# Reading a nanobody interface on Helicobacter thioredoxin

The binder covers a patch of Helicobacter thioredoxin made of loops and neighbouring helices, where a tryptophan, a phenylalanine and prolines lie among charged and polar side chains.

Target sequence: MIENIDSKRFYEVIKQGCVVVDFSAPWCPDCRAIDPMLEVLAQEFAGKITIFKVSFDTQTHLKDELNIRKIPTLIFYKDGKEVGERLIEPHSIESIRSAFNTLL

The binder is a 117-residue nanobody, with binding loops CDR1, CDR2 and CDR3 on a supporting framework.

Starting sequence: QLQLVESGGGLVQAGGSMRLSCAASGSVRTPVMGWHRQAPGKQRELVAAIYGGELYYDDSVKGRFTISRDNTKNTVYLQMNSLKVEDTAVYYCARYILDDDGWDFYWGQGTQVTVSS

In silico complex, binder last:
């Protein structure tokens, strides 16, 4: 199960390794649609990529700081640095997997 | 400007029931309507929400709380049954509007729900 984190933990977890952060909300149908895809990918990339979830509607300062206005949005971090392009409202597991492979 | 008017909070004994209401002023309809709560010393958490025809409930309230709406009154309700001391919190009505730039958030002022043992 993918851990939900707040802003403080967000800044802690992105510092090292390959990290993917999913800005999401439970009421969001597009977010719910990719949740099972992310569960599959979390297992597939276990030990290589760690996935975290941030609540879009409770972590409002963080979403504003990162300029996140649409959900789901996936942001990719490598050793504390945001890398690549964000995935905004992705629809397929293959598009997400491709971005995961690029992160590595 | 969207203003949210909450009502229905107060003191109730454990096992009791309470219904919260939240009416929006003006003619603006919000596609997402919800309730959050914040217990003392805790972060605000989502309790329940409606988006279109889909409902969400936090696991801690499933089977006890029911969210509903009346679109003719632009009002959202939270029926809370089998209340527990752990449900004690300030409850906030939330409404979200999607525009071209993304989601905008609107909050009520909150209503206190106190569940005594």
């Amino acid at each position: 199960m993918i851990e939900n984190i707040d802003s403080k933990r967000f800044y802690e977890v992105i510092k090292q390794g390959c990290v993917v952060v999913d800005f999401s909300a439970p009421w969001c149908p597009d977010c719910r649609a990719i949740d099972p895809m992310l569960e599959v990918l979390a297992q597939e990339f276990a030990g290589k990529i760690t996935i975290f979830k941030v609540s879009f509607d409770t972590q409002t300062h963080l979403k504003d700081e990162l300029n996140i206005r649409k959900i789901p949005t996936l942001i990719f971090y490598k050793d504390g640095k945001e890398v690549g392009e964000r995935l905004i409202e992705p629809h397929s597991i293959e598009s997400i997997r491709s971005a995961f492979n690029t992160l590595l | 400007q969207l203003q949210l008017v909450e009502s229905g909070g107060g003191l109730v004994q454990a096992g009791g029931s309470m219904r919260l209401s939240c009416a929006a002023s003006g003619s603006v309809r919000t596609p997402v309507m919800g309730w959050h709560r914040q217990a003392p010393g805790k972060q605000r958490e989502l309790v329940a929400a409606i988006y279109g025809g889909e409902l969400y409930y936090d696991d801690s309230v499933k089977g006890r709380f029911t969210i509903s709406r009346d679109n003719t009154k632009n009002t959202v309700y939270l029926q809370m049954n089998s209340l527990k001391v752990e449900d004690t919190a300030v409850y906030y009505c939330a409404r979200y509007i999607l525009d071209d730039d993304g989601w905008d958030f609107y909050w009520g002022q909150g209503t206190q729900v106190t569940v005594s043992s």

Numbering runs sequentially along each chain, without an antibody scheme. All structures and outcomes here come from computation rather than measurement. Each variant is built on the baseline, the best design so far, and compared with it. Residues belong to the binder unless marked as the target's.

## The aromatic centre and its edge

Consider Y56→I + Y96→L + W103→Y. Relative to the starting baseline, predicted affinity is lowered. Originally, Y56 in CDR2 rests on target P26. In CDR3, Y96 hydrogen-bonds to target D57, and W103 lies against target W27 and F56. Smaller side chains may fill this surface poorly, but the variant cannot be placed reliably, so its contacts are unknown.

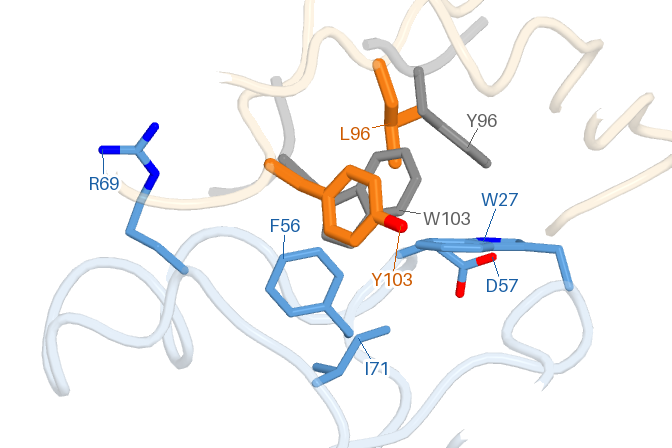
W103→Y and Y96→L near target W27, F56 and D57, with old side chains gray, new ones orange and target residues blue. The close-ups each come from a single predicted structure, whose polar contacts are dashed; the discussion ignores those that don't recur across predictions.

The E54→M + Y56→W + F105→K variant is predicted to associate far less readily than the baseline. E54 in CDR2 only grazes the target, whereas F105 in CDR3 sits against target F56, D57, T60 and K63. No dependable pose emerges, though a lysine at 105 might be repelled by target K63.

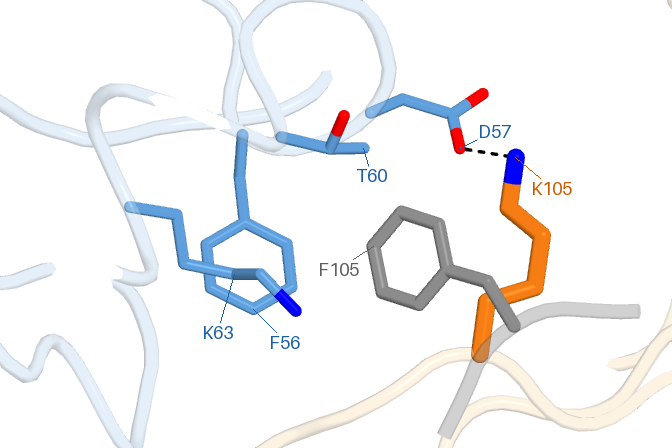
F105→K beside target F56, D57, T60 and K63.

Within the binder, A49→F + G102→Q + F105→H greatly decreases predicted affinity. Small A49 in CDR2 touches target W27, and G102 in CDR3 skims target R69 and K70. A ring at 49 could crowd that tryptophan, but the new arrangement is uncertain.

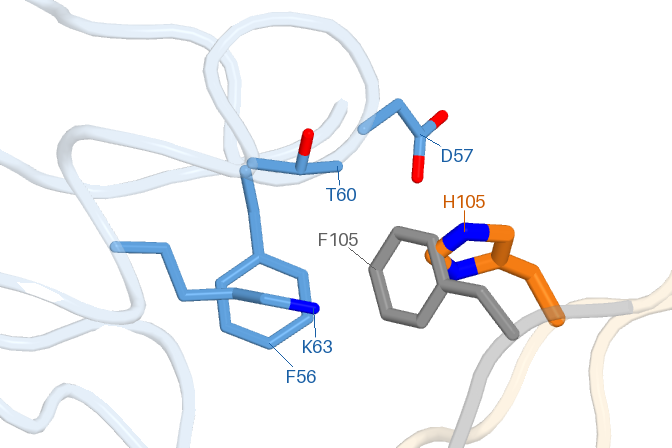
F105→H beside target F56, D57, T60 and K63.

Applied to this binder, Y51→F + D101→Y + F105→Y is predicted to be strongly detrimental. Y51 in CDR2 leans on target W27 and P29, while D101 in CDR3 brushes target R69. The changes at 51 and 105 merely remove or add a hydroxyl, but without a trustworthy pose the loss remains unexplained.

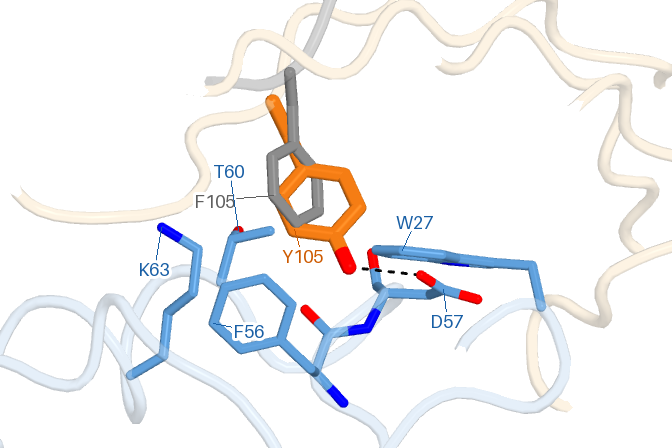
F105→Y with target W27, F56, D57, T60 and K63.

## CDR2 and the target's basic loop

Consider Y51→R + Y56→F + D104→T. Predicted affinity rises above the baseline's. R51 keeps the tyrosine's contact with target P29 but leaves target W27, while binder F56 reaches beyond target P26 to W27 and R32. In CDR3, T104 hydrogen-bonds to target R69, where aspartate had no lasting partner. These gains plausibly outweigh the lost bond from Y96 to target D57, although no change is tested alone. All three carry forward.

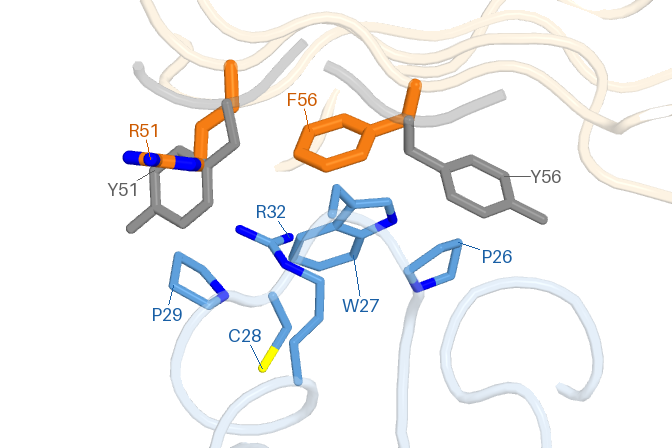
Y51→R and Y56→F near target P26, W27, P29 and R32.

The D99→E + G102→Q + T104→S variant is expected to bind less readily than the new baseline. Q102 settles against target R69 and K70, but CDR3 loses both the D99 salt bridge and the T104 hydrogen bond to target R69. Keeping a charge or a hydroxyl is apparently insufficient when side-chain length or branching changes.

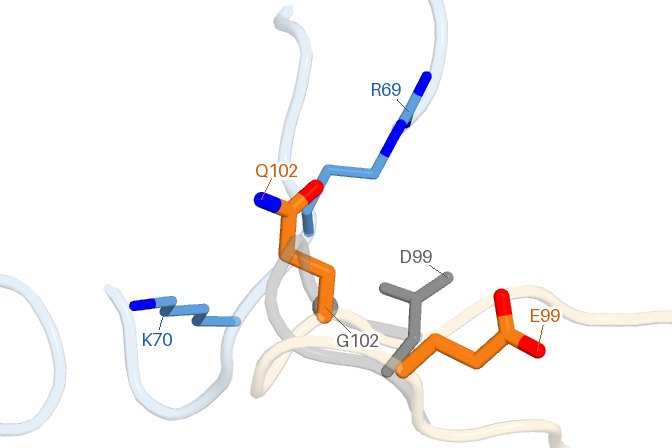
G102→Q and D99→E beside target R69 and K70.

## CDR3 beside target T60 and K63

Making G102→E + F105→Y decreases computed affinity. E102 contacts target R69 and K70 more fully than glycine does, and Y105 keeps the phenylalanine's contacts while bonding to the backbone of target F56. These gains do not explain the decline. One possible cost is that D101 now approaches target E89, another negative charge.

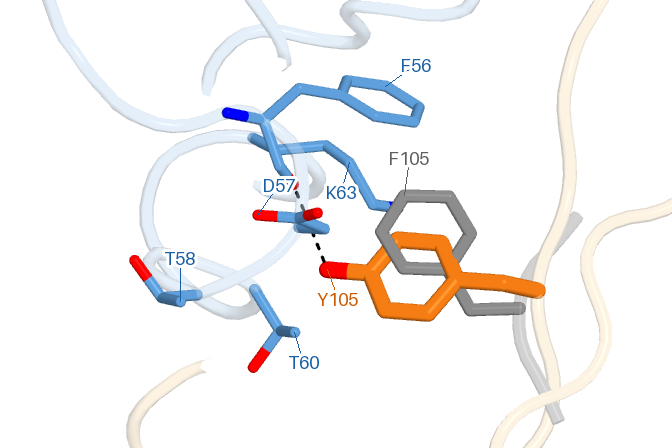
F105→Y among target F56, D57, T58, T60 and K63.

Applied to the baseline, L55→T + F105→E is predicted to benefit binding. Position 55 in CDR2 has no persistent target contact either way. E105 gives up the ring's packing against target F56 and D57, stays against target T60, and forms a salt bridge with target K63. That attraction may outweigh repulsion from nearby target D64. Both changes join the baseline.

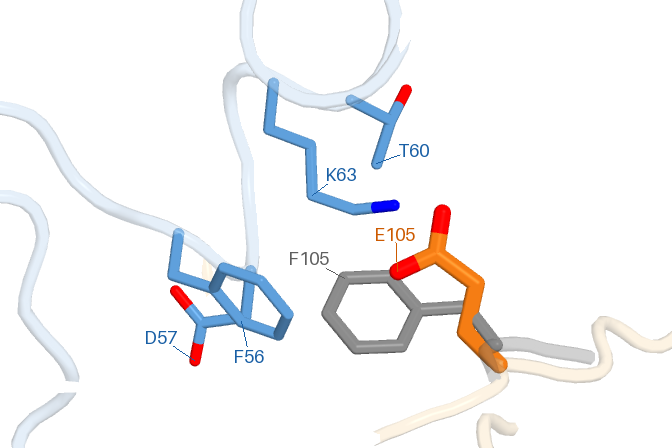
F105→E beside target F56, D57, T60 and K63.

## Around target W27 and R69

Consider R51→W + T104→Q + E105→Q. Modelled affinity falls sharply. W51 lies against target W27 and R32 but lacks the hydrogen bond that R51 now makes to the target W27 backbone. Q104 lets go of target R69, and Q105 touches target K63 without a salt bridge. D99 also loses its salt bridge, and binder F56 some packing. Y96 regains its bond to target D57, which seems too little compensation.

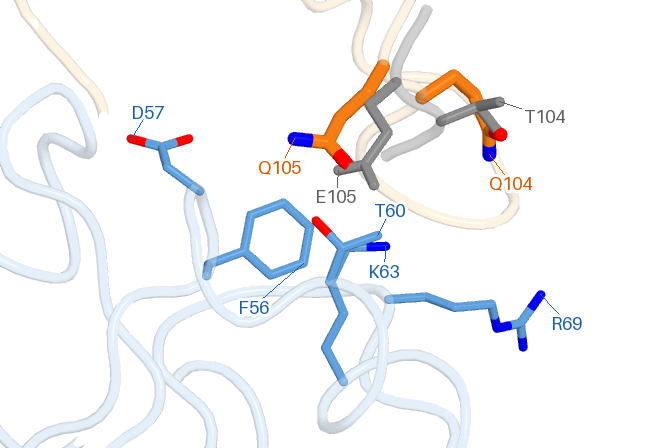
E105→Q and T104→Q near target T60, K63 and R69.

The A49→V + D101→N + G102→A variant is predicted to associate far less readily than the baseline. Valine adds bulk where alanine meets target W27. Positions 101 and 102 hardly reach target R69 and K70, but glycine may permit a turn that CDR3 needs. With the binder's placement unresolved, both explanations are tentative.

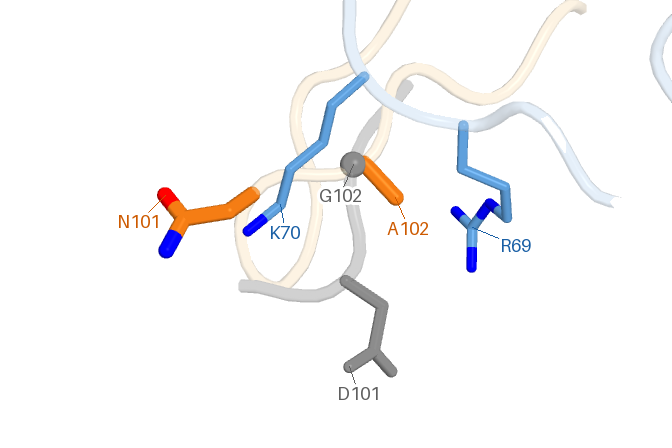
D101→N and G102→A near target R69 and K70, with the variant laid onto the baseline's pose.

Within the binder, R51→Y + T104→Y greatly decreases expected affinity. These changes replace the side chains that hydrogen-bond to target W27 and R69, and no credible complex results. Tyrosine at 51 is compatible with the starting interface, so the bulky ring at 104, or the combination, may be responsible.

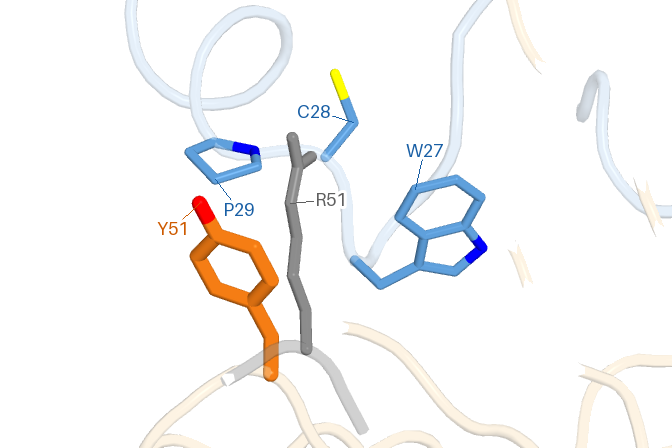
R51→Y beside target W27, C28 and P29.

Applied to this binder, F56→M + G102→Y + W103→Y is predicted to harm binding severely. In the baseline, binder F56 covers target P26, W27 and R32, while W103 spans target W27 and F56 and pairs its backbone with that of target R69. Less aromatic surface and a bulkier residue at 102 could disturb this fit, though the new contacts cannot be assigned.

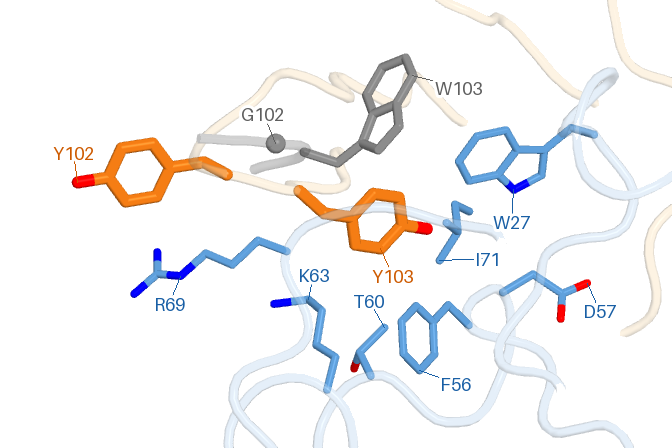
W103→Y and G102→Y near target W27, F56 and R69.

## The interface rim and the residues behind it

Consider P31→K + M33→S + E105→F. Predicted affinity stays about level, and the baseline is retained. Neither CDR1 position, 31 or 33, engages the target steadily before or after. F105 recovers its earlier packing at the expense of the salt bridge to target K63, while D99, W103 and T104 lose bonds to target R69. The gains and losses may cancel.

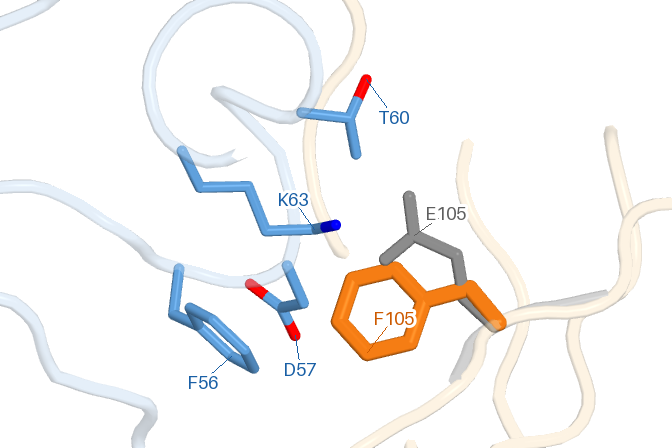
E105→F beside target F56, D57, T60 and K63.

The R51→L + D101→E + G102→Y variant is expected to bind much less readily than the baseline. Leucine's side chain cannot donate arginine's hydrogen bond to the target W27 backbone, and tyrosine may restrict the loop beside target R69 and K70. The pose is too uncertain to separate these effects.

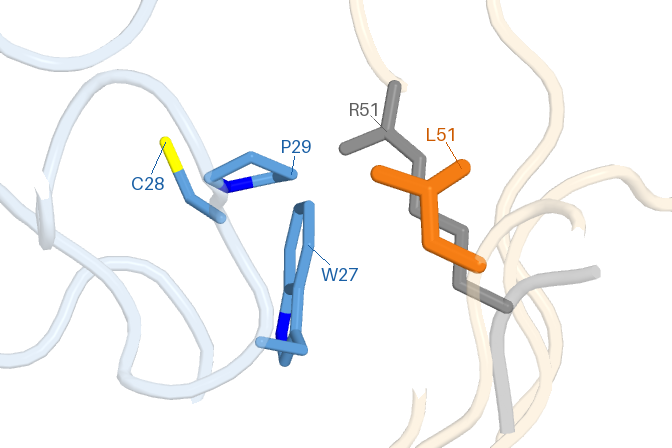
R51→L beside target W27, C28 and P29.

Making M33→S + I97→S + E105→Q increases predicted affinity. Q105 trades the salt bridge with target K63 for hydrogen bonds to target T60 and the target D57 backbone, and its neutral amide removes the like-charge pairing with target D64. Y96 now meets target F56 and bonds to target D57 instead of packing against it, while R51 leaves target P29.

Positions 33 and 97 (in CDR3) lack stable target contacts before and after, so any effect is probably indirect. E105→Q also appears in an earlier unsuccessful variant, suggesting that its value depends on context. All three changes are kept.

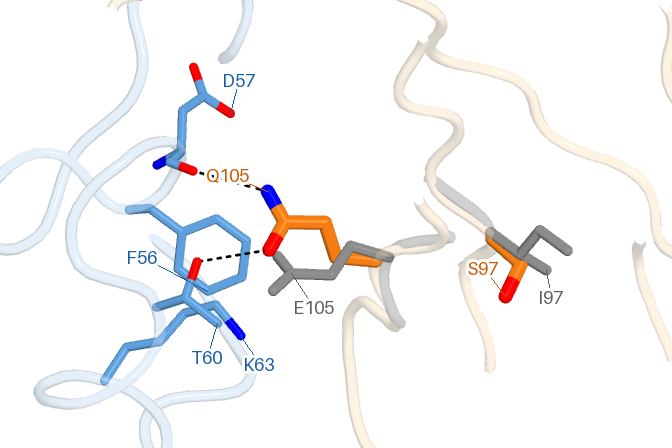
E105→Q and I97→S with target F56, D57, T60 and K63.

## CDR3 over target W27 and F56

Applied to this baseline, Y96→N + W103→Y + T104→W is predicted to be strongly detrimental. Y96 and W103 both contact target W27 and F56, so shrinking them may hollow out the aromatic cluster. Tryptophan also replaces the small hydroxyl-bearing partner of target R69. No reliable structure confirms this reading.

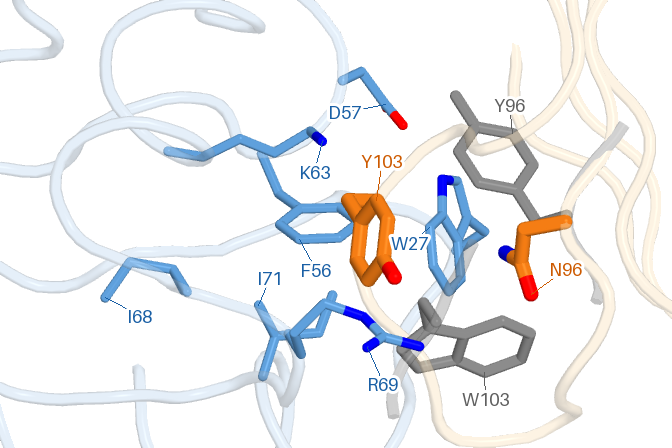
W103→Y and Y96→N near target W27, F56, D57 and R69, with the variant overlaid on the baseline's pose.

Consider V32→F + W103→Q + Q105→Y. Computed affinity drops steeply. V32 in CDR1 already touches target W27, so phenylalanine may overfill that space. The other changes remove the central ring at 103 and the amide that bonds to target D57 and T60. Where this variant sits is unclear.

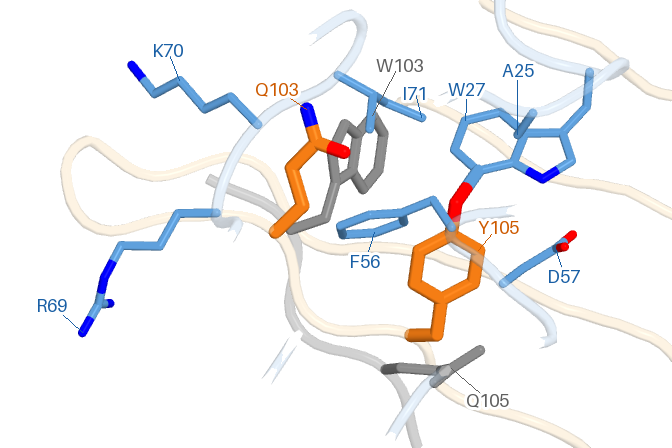
W103→Q and Q105→Y near target W27, F56, D57 and R69.

The Y96→L + D101→H + T104→Y variant is predicted to associate far less readily than the baseline. Leucine lacks tyrosine's hydroxyl for bonding to target D57, histidine removes a negative charge near target R69 and K70, and tyrosine may be too long to replace T104 at target R69. These remain inferences, since no convincing pose is found.

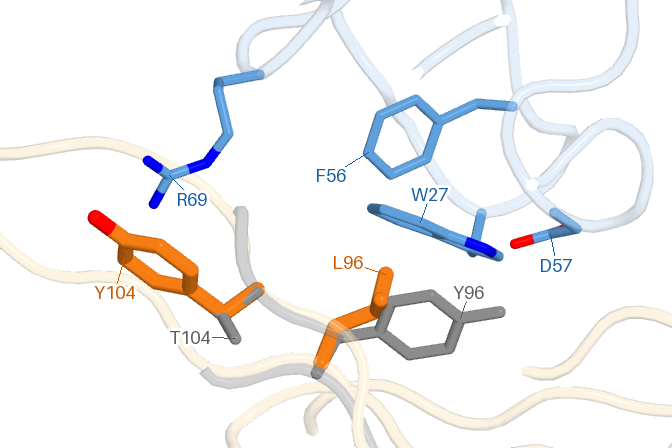
Y96→L and T104→Y near target W27, F56, D57 and R69, with the variant superimposed on the baseline's pose.

## The whole interface

The best design carries M33→S + Y51→R + L55→T + Y56→F + I97→S + D104→T + F105→Q. It is predicted to bind far better than the start, and its interface is modelled with confidence.

Final sequence: QLQLVESGGGLVQAGGSMRLSCAASGSVRTPVSGWHRQAPGKQRELVAAIRGGETFYDDSVKGRFTISRDNTKNTVYLQMNSLKVEDTAVYYCARYSLDDDGWTQYWGQGTQVTVSS

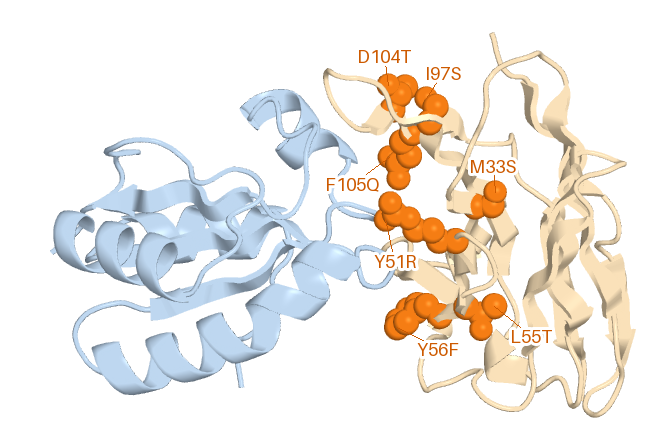
The final complex, with the target pale blue, the binder pale orange and side chains that differ from the start as orange spheres.

The predictions favor an aromatic centre with a precisely fitted polar rim. Y96 and W103 cover target W27 and F56, small V32 and A49 flank target W27, and L46 and binder F56 rest on target P26. From the framework, H36 meets target D57, and Q43 bonds to target D6 and Q59.

At the rim, they favor a hydrogen-bond donor at 51 for the target W27 backbone, and a short acid at 99 with threonine at 104 for target R69. E54 pairs with target R32. Position 105 accommodates phenylalanine, glutamate or glutamine, with the best design using glutamine to reach target D57 and T60.

They disfavor shrinking Y96 or W103, enlarging V32 or A49, replacing G102, and putting a large ring at 104. Each of these is tried only alongside other changes, so the evidence comes from combinations and no single substitution is proven responsible.